User: What surface does this minibinder cover on its target, the hexitol phosphatase HxpB from Bacteroidota?

Target: MNFEAVIFDMDGVLIDSEPFWRKAEIEVFKTVGLNLTEADCMKTTGYRFDEVVEYWFHQSPWHGKTTAQIAEEVISKMEHYMLHEAPLMQGVEETVKHAQALGYKTAVASSSAIKLIRAMAQRLGGQHLFQALVSAEFEAHGKPHPAVFLTAAKQLGVKPERCLVIEDSIAGVIAAKAAKMTCVAIPYSFDFENPKFAIADFKFHNMLELKSWLQ

Starting binder: MIELDEDEYLKLWDKFFEKAEKAFKKFAKEYGLSENDKGDFIYLFDIVFAFGDFDDKSFKPFYSKFDDTTRKIFFEIYEKVWKEVWKEFLKEKK

Co-folded model of the target and the binder:
């Protein structure tokens, strides 16, 4: 293994945020008369949130608030959850510190808004743990487009073939491979047996397995 | 062979991604595919572009549910889009 950098996805990799996304979505969309279930919210998992709001608006147009206002309200609730309530994934703190002690440059590359990435980083003891925080909100396209990972590699000053990406989603794995990077998948337990993860280079159950594998 | 630098690769990917997604979304709608099936087609398109090799067995979970006719139409669309994007890219590279 000849990696120089580890690039972490955020949601579902560093922080167990998906239940909070669903909670915030259900609460805010209800204010415009859209009664989403958790199953409805799961249909749009992994997409950039402005795209999620546009999807629901076109399905069931509402009045009273713009799509931008809805997106902002959800993101504000999520910022609070990221900073105060959503738990870190198992083994995250020790795995990130272990990677840095081994000399790896580290970054976060996420579909989530930059303010959410910063809130999560504060939970890990501040942004100094990561040399780059990259949000797909500033890219023309989100995952599975490779731009967010290529931007992270550029900010770290590391060639893509020397980068290791840690992902929990199919879209994220595709993005990492499109960026010509090595990808470790750490899917949620309910999705671990999904055969589509065969496109990842490695698959582990949790961050502690990644920590033991890193040298 | 033509080597691509990273900026050229991203430009090619952006063109390809946009044309391909439109083409496959139209195809998926025309054939009445579910949202999950549309997602699988879009991902398969992205995978083939990223890896350059459709015959990799790791891609099978993305296409095995579709019959031979549907898979053939997918690859005809893929090749058409790729040829258009590549031709435009080569003109610009001159």
């Amino acid at each position: 293994m000849n990696f120089e950098a580890v690039i972490f996805d955020m949601d579902g990799v560093l922080i167990d945020s998906e239940p909070f996304w669903r909670k915030a979505e259900i609460e805010v969309f209800k204010t415009v008369g859209l009664n989403l279930t958790e199953a409805d919210c799961m249909k749009t998992t992994g997409y950039r949130f402005d795209e999620v709001v546009e999807y629901w608006f076109h399905q069931s147009p509402w009045h009273g608030k713009t799509t931008a206002q809805i997106a902002e309200e959800v993101i504000s609730k999520m910022e609070h959850y990221m900073l105060h309530e959503a738990p870190l994934m198992q083994g995250v703190e020790e795995t990130v510190k272990h990677a840095q002690a081994l000399g790896y440059k580290t970054a976060v590359a996420s579909s989530s808004a930059i303010k959410l990435i910063r809130a999560m980083a504060q939970r890990l003891g501040g942004q100094h743990l990561f040399q780059a925080l990259v949000s797909a909100e500033f890219e023309a396209h989100g995952k599975p487009h490779p731009a967010v990972f290529l931007t992270a590699a550029k900010q770290l000053g590391v060639k893509p073939e020397r980068c290791l990406v840690i992902e929990d989603s199919i879209a994220g794995v595709i993005a990492a491979k499109a960026a010509k990077m090595t990808c470790v998948a750490i899917p949620y337990s309910f999705d671990f047996e999904n055969p589509k993860f065969a496109i990842a280079d490695f698959k582990f159950h949790n961050m502690l397995e990644l920590k033991s594998w890193l040298q | 062979m033509i080597e691509l630098d990273e900026d050229e690769y991203l430009k090619l990917w952006d063109k390809f991604f946009e044309k391909a997604e439109k083409a496959f979304k139209k195809f998926a709608k025309e054939y009445g595919l579910s949202e999950n099936d549309k997602g699988d087609f879009i991902y398969l398109f992205d995978i083939v572009f990223a890896f350059g090799d459709f015959d990799d067995k790791s891609f099978k979970p993305f296409y095995s549910k579709f019959d031979d006719t549907t898979r053939k139409i997918f690859f005809e669309i893929y090749e058409k889009v790729w040829k258009e994007v590549w031709k435009e890219f080569l003109k610009e590279k001159k």

Reply: It covers a largely nonpolar patch of helices and loops, including the target's P144, L150, I170, I174, A178 and I199, bordered by histidines and lysines. All structures and binding effects here are computed, not measured.

User: The first round is D55N, in a binder loop with no steady target contact. Does the variant bind less or more avidly?

Reply: More avidly, by prediction, so it becomes the working design, on which further mutations are made. N55 also stays clear of the target, and binder E18 loses its hold on target H141. The contacts don't explain the gain.

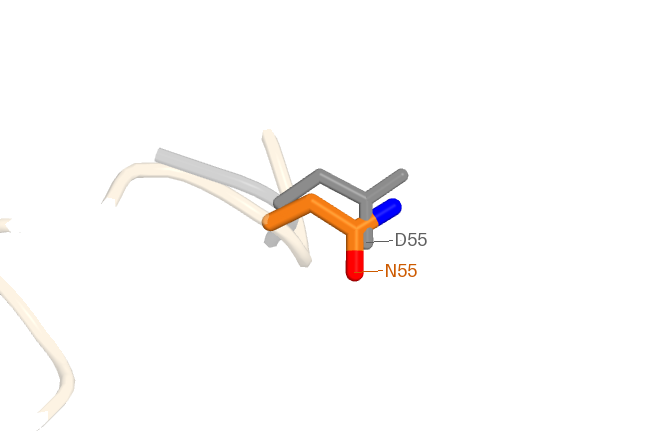
D55N, with the old side chain gray and the new orange; target residues, otherwise blue, are too distant to appear. In every panel, a dashed line is a polar contact in that particular model; the text follows the consensus of the predictions, so the two can differ.

User: Binder Y43, in helix 2, hydrogen-bonds to target Y47 and lies against it, I170, A171 and I174. What does Y43F do to affinity?

Reply: It sharply reduces predicted affinity, so Y43 stays. No reliable bound arrangement emerges. Only the hydroxyl is removed, suggesting that its hydrogen bonding helps seat the ring.

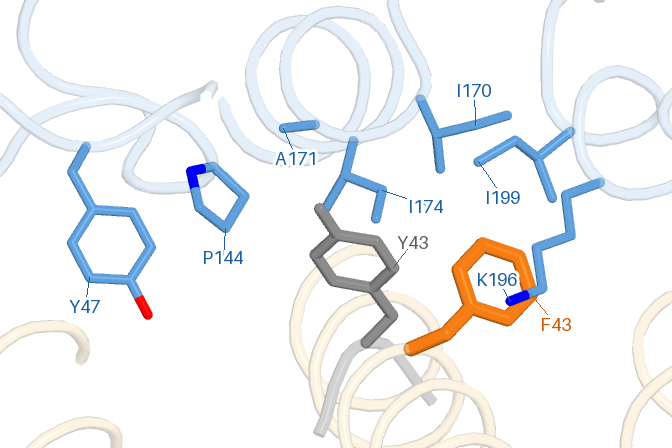
Y43F among target Y47, I170, A171 and I174.

User: Binder S58, in helix 3, rests on target A198 and I199. Does S58K bind more tightly or more loosely?

Reply: More loosely in the model, and it is set aside. The lysine only grazes those residues, perhaps fitting less readily than serine. Binder D46 gains target P144, while binder I47 loses I199.

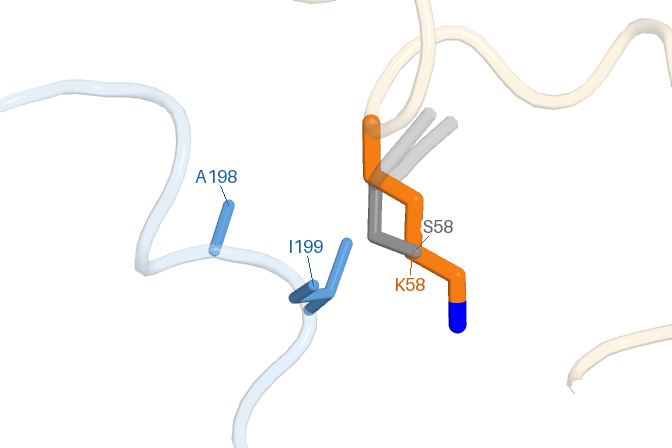
S58K beside target A198 and I199.

User: Tell me what E6W, W13L and I47F do together. E6 touches target L150 and salt-bridges to K154, W13 covers target H145, P146 and A178, and I47 meets target I174 and I199.

Reply: They greatly lower predicted affinity and are dropped. With no dependable model of the complex, the cause is uncertain, though losing W13's broad ring is plausible.

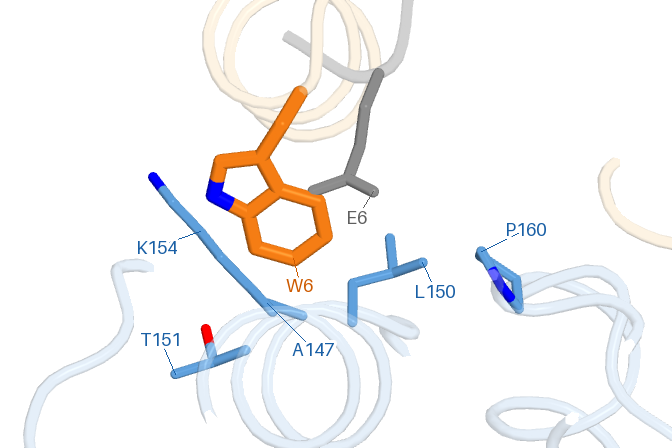
E6W near target L150, K154 and P160.

User: Binder F17, in helix 1, contacts target H141 and P144. Is F17W less or more avid?

Reply: Less avid, as computed, so F17 remains. Tryptophan keeps H141 but loses P144, and binder I47 leaves target I199. The larger ring may fit this loop poorly.

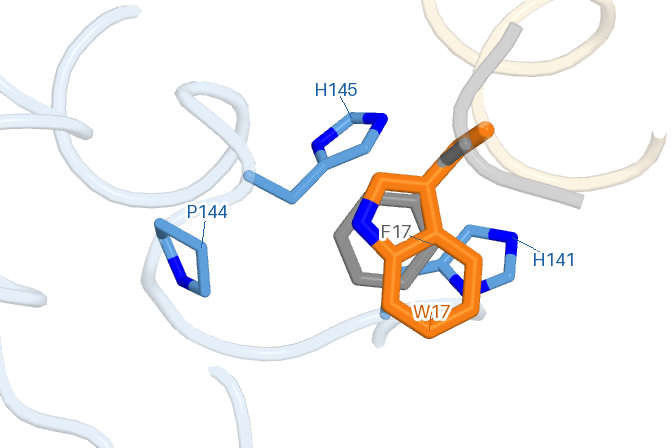
F17W with target H141, P144 and H145.

User: What do E18Q, D46E and F62T do to affinity? E18 skims target H141, D46 skims target P144 and I174, and F62 nestles against target I170, K196 and I199.

Reply: Predicted affinity falls steeply, and none is kept. The binder cannot be placed with confidence. Threonine probably cannot fill the ring's space, but this round doesn't isolate that mutation.

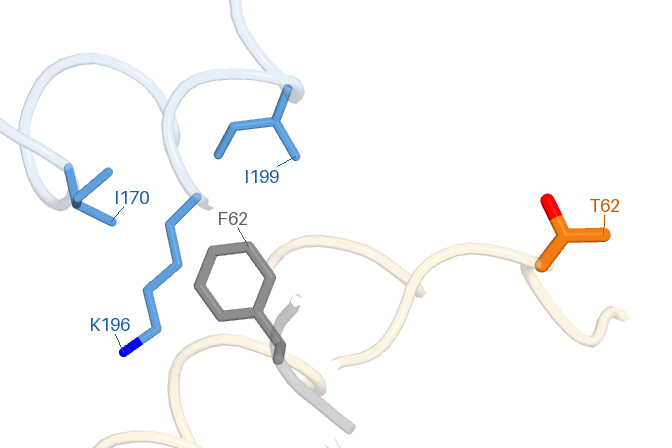
F62T, laid onto the earlier design's pose, near target I170, K196 and I199.

User: Is binding tighter or looser with G39Q, D46A and S58K? G39, in helix 2, has no steady contact, D46 brushes target P144 and I174, and S58 sits on target A198 and I199.

Reply: Far tighter, by prediction, and all three join the working design. Q39 grazes target T45 and Y47, A46 settles on target P144, and K58 lies against A198 and I199, though binder I47 loses I199. Since S58K alone hurt, the gain probably comes from the other mutations or the combination. Alanine may suit the nonpolar proline better than a carboxylate does.

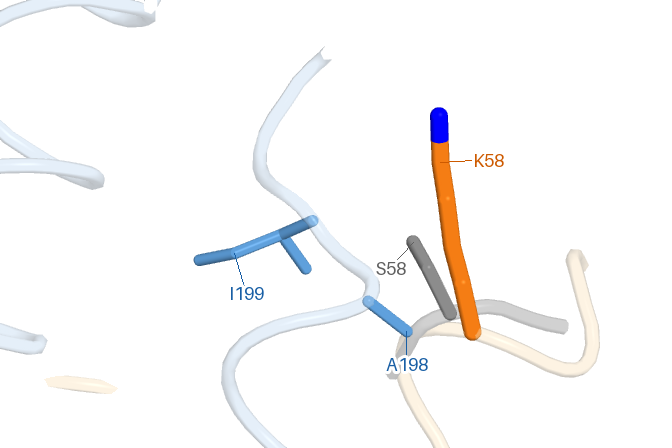
S58K next to target A198 and I199.

User: Tell me what E6W does alone, replacing the glutamate that touches target L150 and pairs with K154.

Reply: It leaves expected affinity about unchanged, so E6 stays. Tryptophan reaches target L150, P160 and K180, perhaps offsetting the lost salt bridge. That points toward W13L or I47F in the earlier triple mutation, although the working design has since changed.

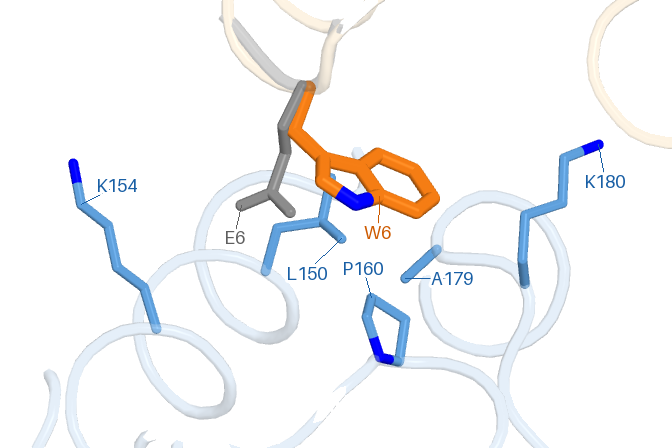
E6W with target L150, K154, P160 and K180.

User: Binder L10, in helix 1, leans on target A147 and L150. Does L10Y bind less or more avidly?

Reply: Far less avidly in the prediction, so leucine remains. Tyrosine touches the same residues, but binder E6 and Y9 both lose L150. Its bulk may push these neighbors away.

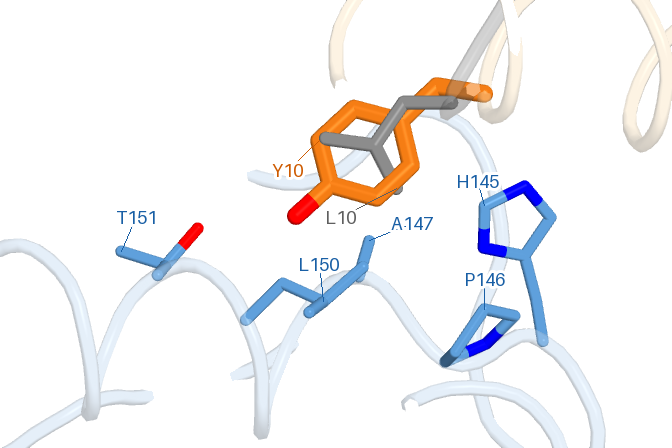
L10Y against target A147 and L150.

User: What does F62Y do to affinity, given that the binder's ring meets target I170, K196 and I199?

Reply: Modelled affinity hardly moves, and F62 is retained. Tyrosine preserves those contacts and hydrogen-bonds to the K196 backbone. That bond may only repay the cost of taking the hydroxyl out of water.

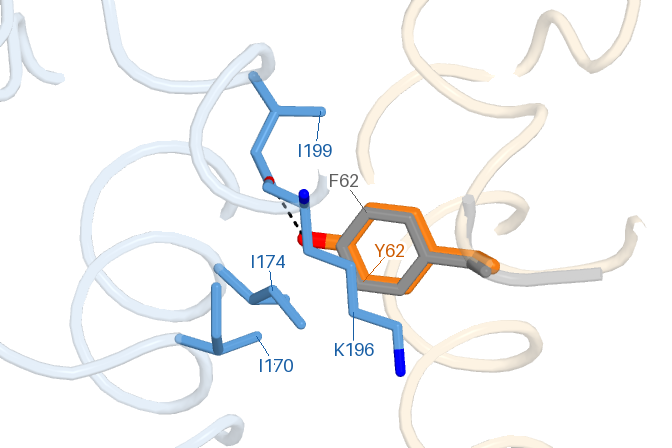
F62Y among target I170, K196 and I199.

User: Do E6V, A46M and P61L tighten or loosen binding? E6 engages target L150 and K154, A46 target P144, and P61 target P195 and K196.

Reply: They loosen predicted binding greatly and are discarded. V6 touches target L150, K154 and P160 without a salt bridge, M46 spreads over target P144, H145 and I174, and L61 only brushes target A198. Neighboring contacts shift too, with binder F59 leaving target I199. Crowding or losing the rigid proline could contribute, but the effects can't be separated.

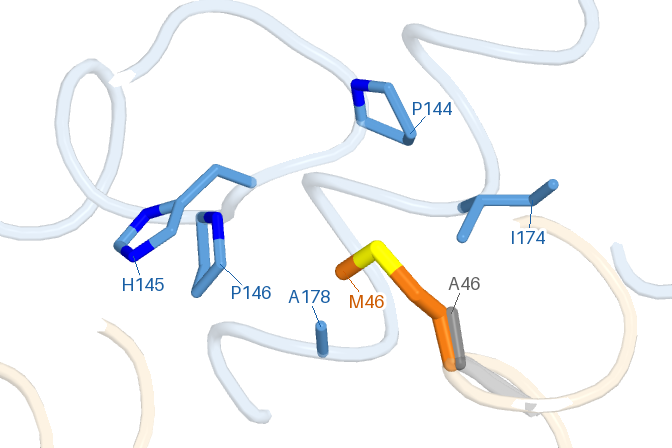
A46M beside target P144, H145 and I174.

User: Binder F51, in helix 2, lies against target K177. Tell me what F51V does.

Reply: It lowers computed affinity, so F51 stays. Valine makes no lasting contact, and binder Y9 loses target L150. Valine is probably too short to reach the lysine's hydrocarbon stem.

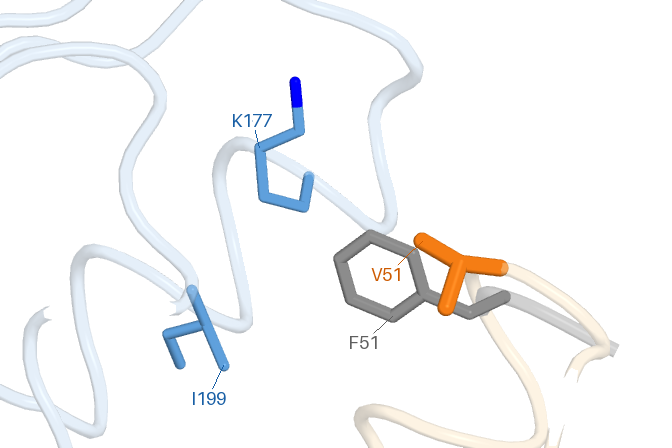
F51V near target K177 and I199.

User: Is a variant with W13F, P61I and K80E less or more avid? W13 covers target H145, P146 and A178, P61 meets target P195 and K196, and K80, in helix 4, has no steady contact.

Reply: Far less avid, as modelled, so the working design stands. F13 loses A178, I61 shifts to target A198, and E80 stays off the target. Contacts also rearrange along binder helices 1 and 2. The smaller ring and lost proline are both suspects, neither tested alone.

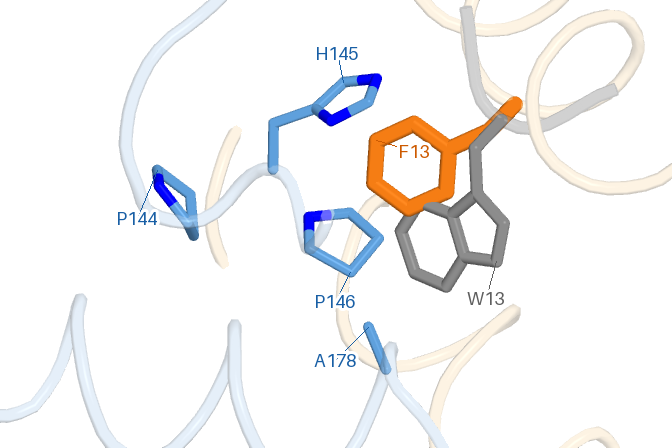
W13F with target H145, P146 and A178.

User: What does F51N do to affinity, replacing the ring on target K177?

Reply: It reduces predicted affinity and is dropped. Like valine, asparagine loses K177, and binder Y9 leaves target L150, although binder I47 regains target I199. Small polar and nonpolar replacements both fall short, suggesting that reach matters.

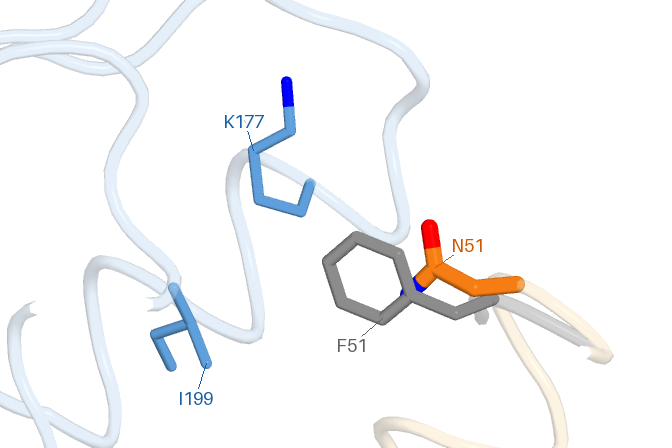
F51N near target K177 and I199.

User: Binder F27, in helix 1, has no steady target contact. Does F27R bind more tightly or more loosely?

Reply: More tightly, by prediction, and it enters the working design. R27 also stays off the target. Binder Y9 trades packing against target L150 for A178 and K180, and binder W13 gains target P144, while binder L10 and D14 lose target A147 and H141 respectively. Helix 1 may settle differently, but no direct contact explains the gain.

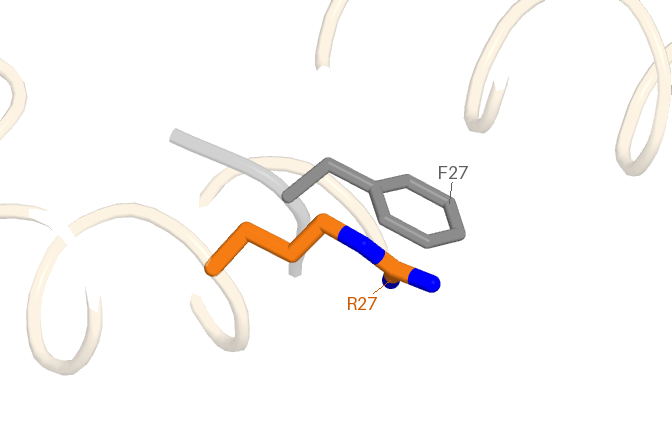
F27R, with no target residue near enough to draw.

User: Tell me what E79K does, at a binder position in helix 4 without steady target contact.

Reply: It lowers expected affinity, so E79 stays. Lysine doesn't engage the target either, and the contacts leave this loss unexplained.

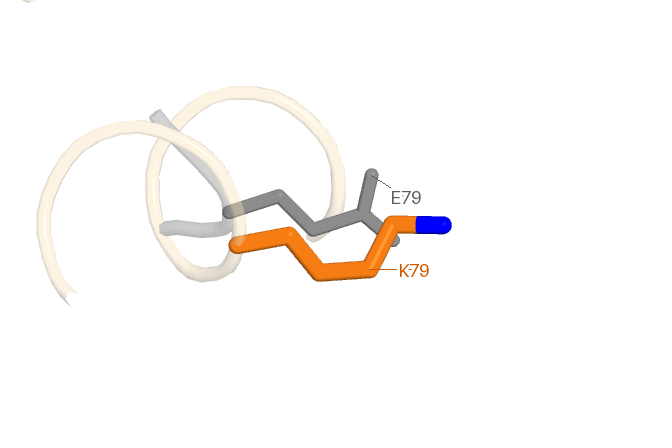
E79K, with no target residue close enough to appear.

User: Which design is best overall?

Reply: The one carrying F27R, G39Q, D46A, D55N and S58K, predicted to bind far better than the start: MIELDEDEYLKLWDKFFEKAEKAFKKRAKEYGLSENDKQDFIYLFAIVFAFGDFNDKKFKPFYSKFDDTTRKIFFEIYEKVWKEVWKEFLKEKK

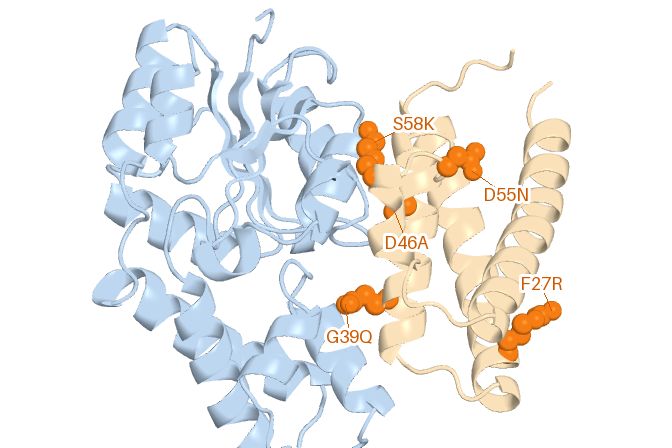
The final complex, with the target pale blue, the binder pale orange and the changed side chains as orange spheres.

User: What does this target want from a binder?

Reply: The predictions favor nonpolar side chains of the proper size. The clearest cases are tyrosine at binder position 43, hydroxyl included, over target I170, A171 and I174; leucine at 10 against target L150; and a large side chain such as phenylalanine at 51 along target K177. Binder position 62 accepts phenylalanine or tyrosine against target I170, K196 and I199, and position 6 accepts salt-bridging glutamate or tryptophan.

Combined mutations suggest, less firmly, keeping binder W13 over target H145, P146 and A178, a small alanine at 46 on target P144, and proline at 61 beside target P195. Away from the interface, the predictions prefer binder R27, N55 and E79, for unclear reasons.

They disfavor enlarging binder L10 or F17, shrinking F51, and removing Y43's hydroxyl.